Designing a minibinder against the alkaline proteinase inhibitor

How does a small protein cover a surface where greasy side chains, charges and exposed backbone lie side by side? Burying the greasy parts pays, but polar groups that lose their water need new partners. That is the problem posed by our target, the alkaline proteinase inhibitor of Photorhabdus laumondii subsp. laumondii. Every structure and binding effect here is computed, not measured.

The target sequence is: SSLVLPHASELKGVWQLSDKHQQCDVLLTDHPLPEGSIWSLNGDNDCLAYMFGEVPAGWRPTPDGLTITDEQGSGLAFFAHEPDGWFARFADGRELMIKPNKTSKKNE

We start from this 86-residue binder, which faces the target with a four-stranded sheet: EIYLFQVKNAEELKELIKEIVEYYKKKGIKAKVEFYIRAKSTGRIQGFPFDIQENTAEEIFEGIAEGFDLDDLEGAMILVIPKKLR

Trial 1. We begin with M77V on binder strand 4, where methionine rests against target L3, L5 and P63. The variant is predicted to perform worse than the running best, our starting design. No reliable pose emerges. Short, branched valine probably cannot reach across this nonpolar patch.

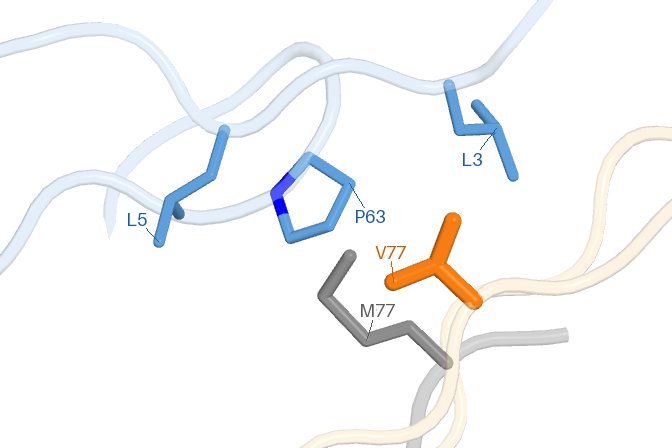
M77V beside target L3, L5 and P63, with the old side chain gray, the new one orange and target residues blue. Here and below, any dashes link polar atoms that lie close in one sampled model; the text goes by what most predictions agree on, which may be fewer bonds.

Trial 2. Next come G75E and M77Y on strand 4. The glycine grazes target L3, at the edge of the methionine's patch. After these substitutions, the binder shows a predicted loss in affinity. Its placement is uncertain, and either added charge or added bulk could be responsible.

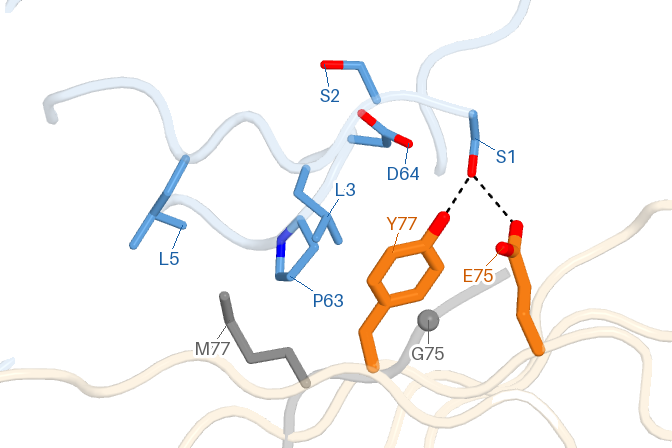
M77Y and G75E, with target residues including L3, L5, P63 and D64.

Trial 3. Q6Y replaces a strand 1 glutamine that hydrogen-bonds to the backbone of target L3, and L79Q replaces a strand 4 leucine that brushes target R60. Together they make predicted binding weaker. With no trustworthy pose, losing that hydrogen bond is only one possible explanation.

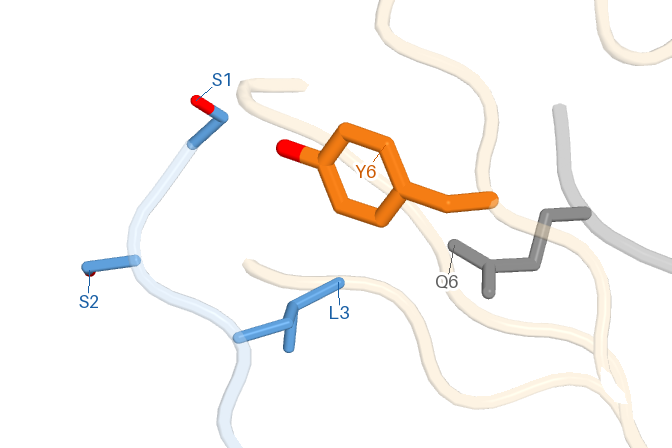
Q6Y beside target S1, S2 and L3.

Trial 4. Now we combine Y36Q, R44Q, G47M and M77Y. Binder Y36, on strand 2, lies against target T62, P63 and F78. On strand 3, R44 pairs with target E82 and G47 skims target F78, while M77 covers its nonpolar patch. Once these substitutions are made, the binder is expected to grip more loosely than the running best. The pose is unresolved, perhaps because so much of the interface changes at once.

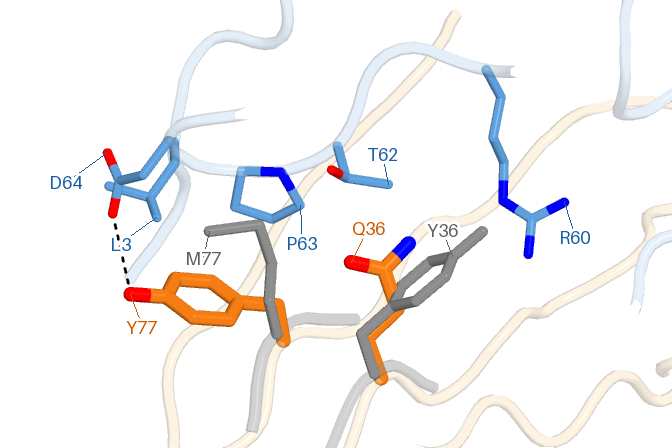
Y36Q and M77Y near target L3, R60, T62, P63 and D64, with the old binder superimposed on the new pose.

Trial 5. Consider I2E, L4E, M77L and I81N. Besides the methionine, these replace a loop isoleucine against target S37, a strand 1 leucine grazing target L5, and a strand 4 isoleucine lightly touching target R60 and Q72 to S74. The computed effect on binding is unfavorable. No clear arrangement emerges, though trading nonpolar surface for polar groups may contribute.

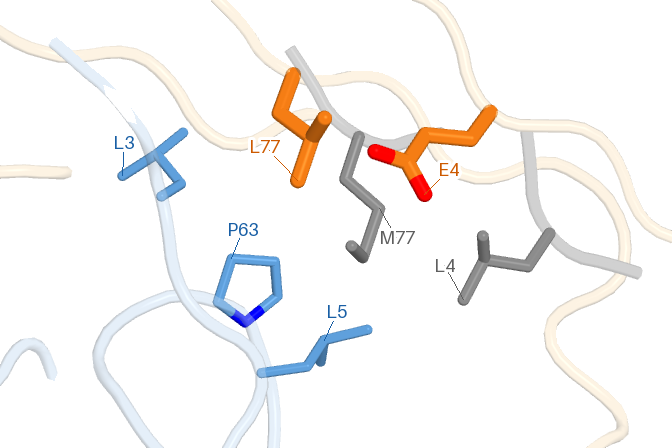
M77L and L4E beside target L3, L5 and P63.

Trial 6. L4E returns near target L5, now with Y24F, at a helix position without steady target contact. The pair roughly spares predicted affinity, and we keep the starting design. The pose is doubtful, so this only hints that binder L4 contributes little.

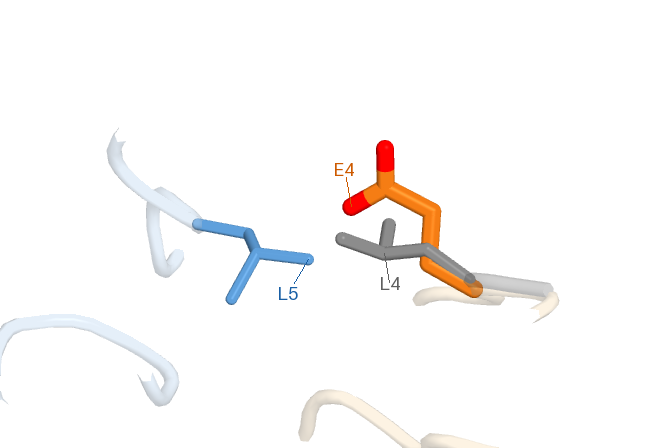
L4E near target L5, with the old binder superimposed on the new pose.

Trial 7. Here we make V7E, R38K, L73V and G75V. Binder R38, on strand 2, leans on target L3 and forms a salt bridge with target D64. Binder G75 skims that same leucine, while V7 and L73 make no lasting contact. The variant is predicted to perform worse than the running best, and cannot be placed reliably. Lysine may not reproduce arginine's double role, but any of these substitutions could matter.

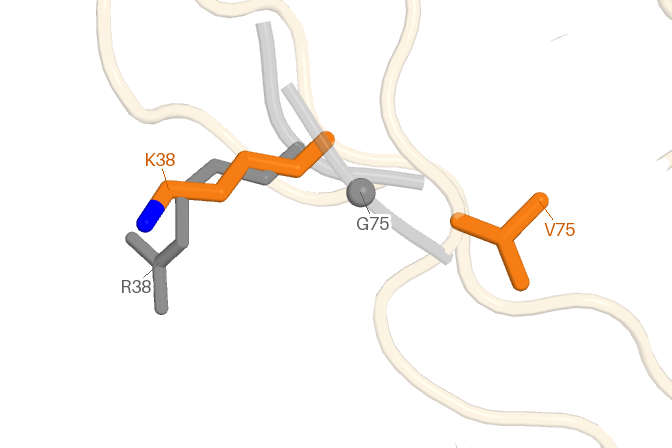
R38K and G75V, with the old binder superimposed on the new pose and no target residue near enough to draw.

Trial 8. Back on strand 4, G75A and L79F replace residues that lightly touch target L3 and R60, respectively. After these substitutions, the binder shows a large predicted gain in affinity and becomes the running best. A75 now nestles against target L3, F79 lies across target L5, R60 and T62, and binder Y36 gains a hydrogen bond to target T67. The methyl group and the flat ring plausibly fill loose spaces, although we cannot divide the credit.

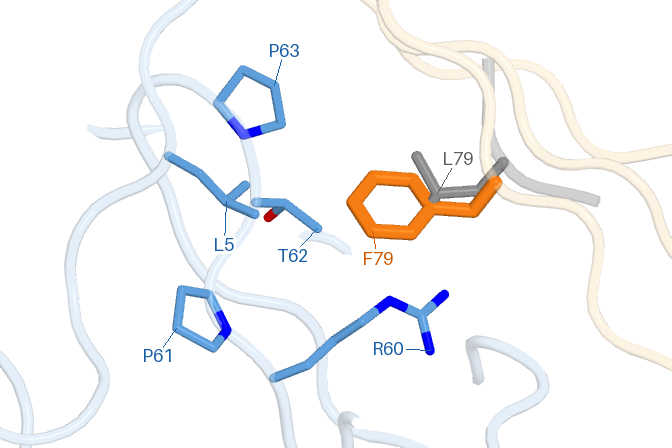
L79F among target L5 and R60 to P63.

Trial 9. A76S alters a strand 4 residue grazing target L3, and K83S a loop residue grazing target Q72. They make predicted binding essentially no different, so neither is kept. Both serines stay marginal. Elsewhere, new packing against target S2, E35 and P63 may offset the hydrogen bond lost between binder K32 and target S74.

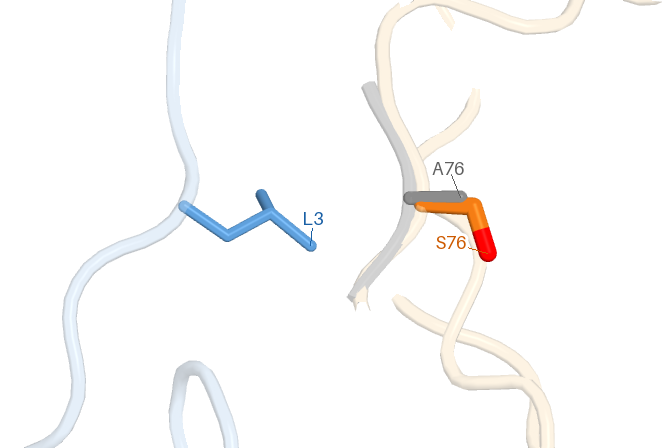
A76S beside target L3.

Trial 10. Now take I2N, E34T, F79E and I81T. Binder E34, on strand 2, pairs with target R60 and hydrogen-bonds to the backbone of target G75. Binder F79 also covers that arginine, while I2 and I81 meet target S37 and G73, respectively. Once these substitutions are made, the modelled grip is far looser than that of the running best. No dependable pose remains. Stripping the arginine of both its acid partner and its aromatic cover is a plausible cause.

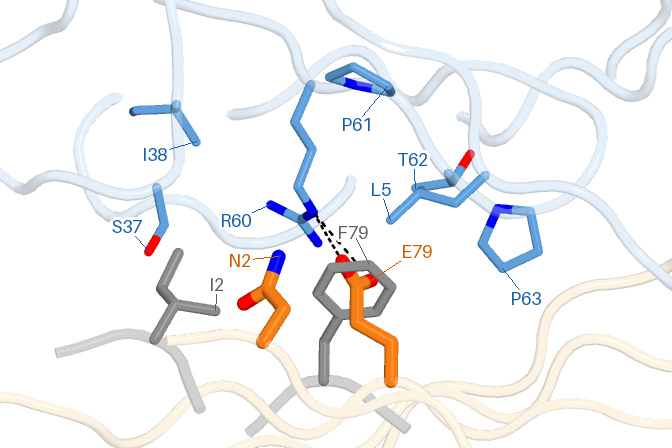
F79E and I2N, with target residues including L5, S37, R60 and T62.

Trial 11. Next are Q6E, E19K, P49K and K83R. Binder Q6 bonds to the backbone of target L3, and K83 brushes target Q72. Neither E19 in the helix nor P49 on strand 3 has a steady partner. The predicted effect is favorable, and all four carry forward. K49 hydrogen-bonds to the backbone of target G75, and R83 pairs with target D70 while resting on target Q72. These contacts may outweigh the hydrogen bonds lost at binder positions 6 and 32.

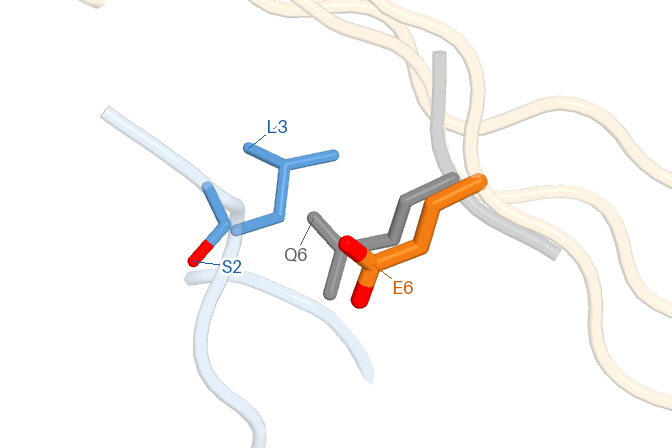
Q6E beside target S2 and L3.

Trial 12. G47A adds a methyl group on strand 3, where glycine only skims target F78. The substitution slightly boosts predicted affinity and joins the running best. Alanine now sits against the ring, probably filling a small gap, and binder F79 also reaches target P63.

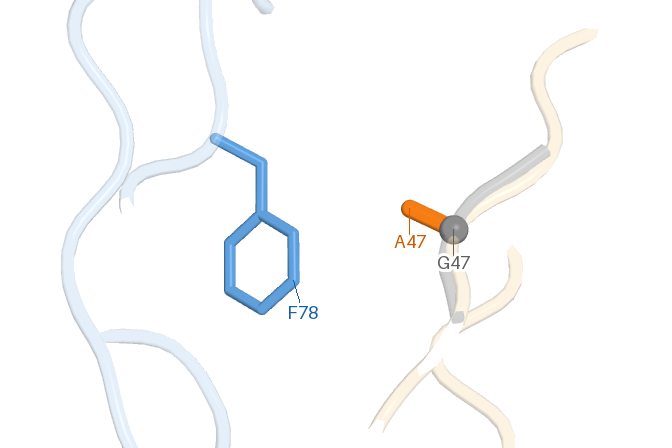
G47A beside target F78.

Trial 13. I2D and A47L replace the residues lying against target S37 and F78. The variant is predicted to perform far worse than the running best. Locally things look attractive: D2 hydrogen-bonds to target G36 and S37, and L47 still meets the ring. Yet, despite other new contacts, binder E34 loses its salt bridge to target R60, and F79 leaves target P63. Either substitution might shift the binder at the expense of more valuable interactions.

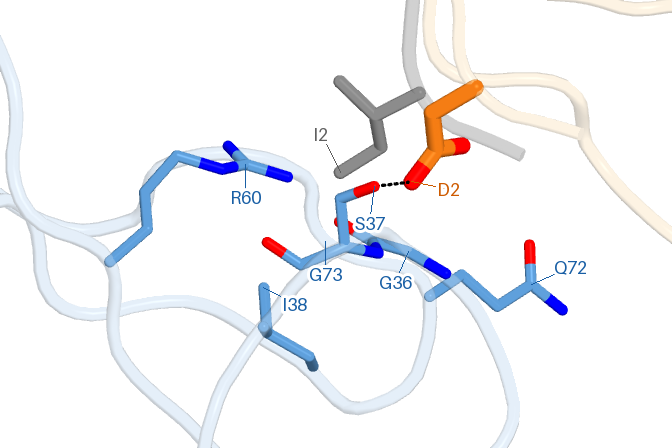
I2D, with target residues including G36, S37 and R60.

Trial 14. E1T changes the binder's first residue, which grazes target E35 and S37. Afterward, computed affinity is on par with the running best, which we retain. T1 makes a backbone hydrogen bond to target E35, and binder E74 engages target S1, but R44 loses its salt bridge to target E82. The changes may simply cancel.

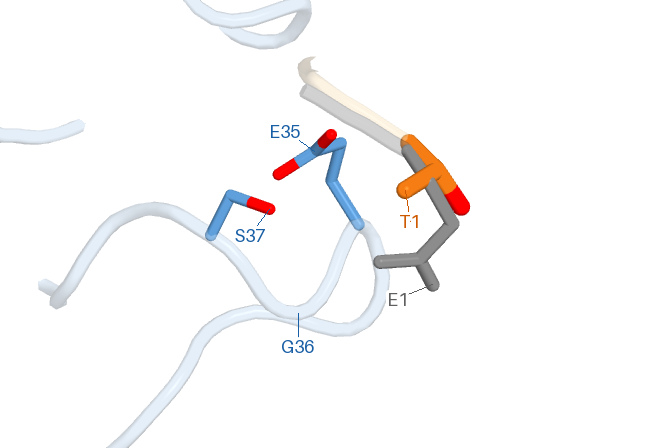
E1T beside target E35, G36 and S37.

Trial 15. We combine Y36W, M77F, F79Y and K84N. The first three enlarge side chains gathered around target P63. The fourth replaces a loop lysine that pairs with target E35 and makes a backbone hydrogen bond to target Q72. Together they make predicted binding far weaker. No convincing pose emerges, so crowding and the lost charge both remain conjectures.

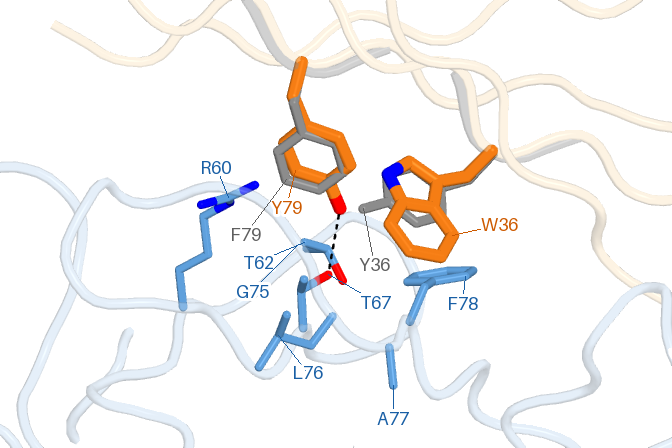
Y36W and F79Y near target R60, T62, T67 and F78, with the old binder superimposed on the new pose.

The best design overall comes from trial 12 and carries Q6E, E19K, G47A, P49K, G75A, L79F and K83R. It is predicted to bind far better than the start, with a confidently modelled interface. In this final model, binder E6 does hydrogen-bond to the backbone of target L3, while the R83 salt bridge is not among the main contacts.

Its sequence is: EIYLFEVKNAEELKELIKKIVEYYKKKGIKAKVEFYIRAKSTGRIQAFKFDIQENTAEEIFEGIAEGFDLDDLEAAMIFVIPRKLR

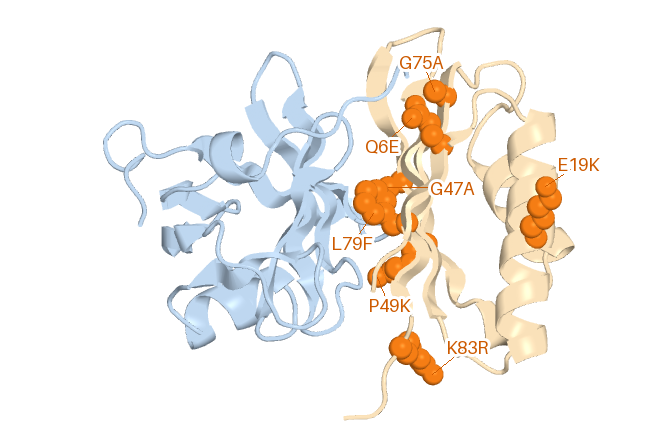
The final complex, with the target pale blue, the binder pale orange and side chains that differ from the start as orange spheres.

So what does this target want? The predictions favor a closely fitted nonpolar center: flexible methionine at binder position 77 over target L3, L5 and P63, phenylalanine at 79 across target R60 and T62, and tyrosine at 36 against target P63 and F78, with binder I45 alongside. Small alanines at binder positions 47 and 75 suit target F78 and L3. Around that center, they favor complementary charges, with binder E34, R38, R44, K84 and R86 meeting target R60, D64, E82, E35 and E71, respectively, and K49 bonding to target backbone.

They disfavor valine at binder position 77. Less certainly, because those substitutions come in groups, they also disfavor enlarging the central side chains further, making them polar, or gaining peripheral hydrogen bonds at the cost of the salt bridge to target R60.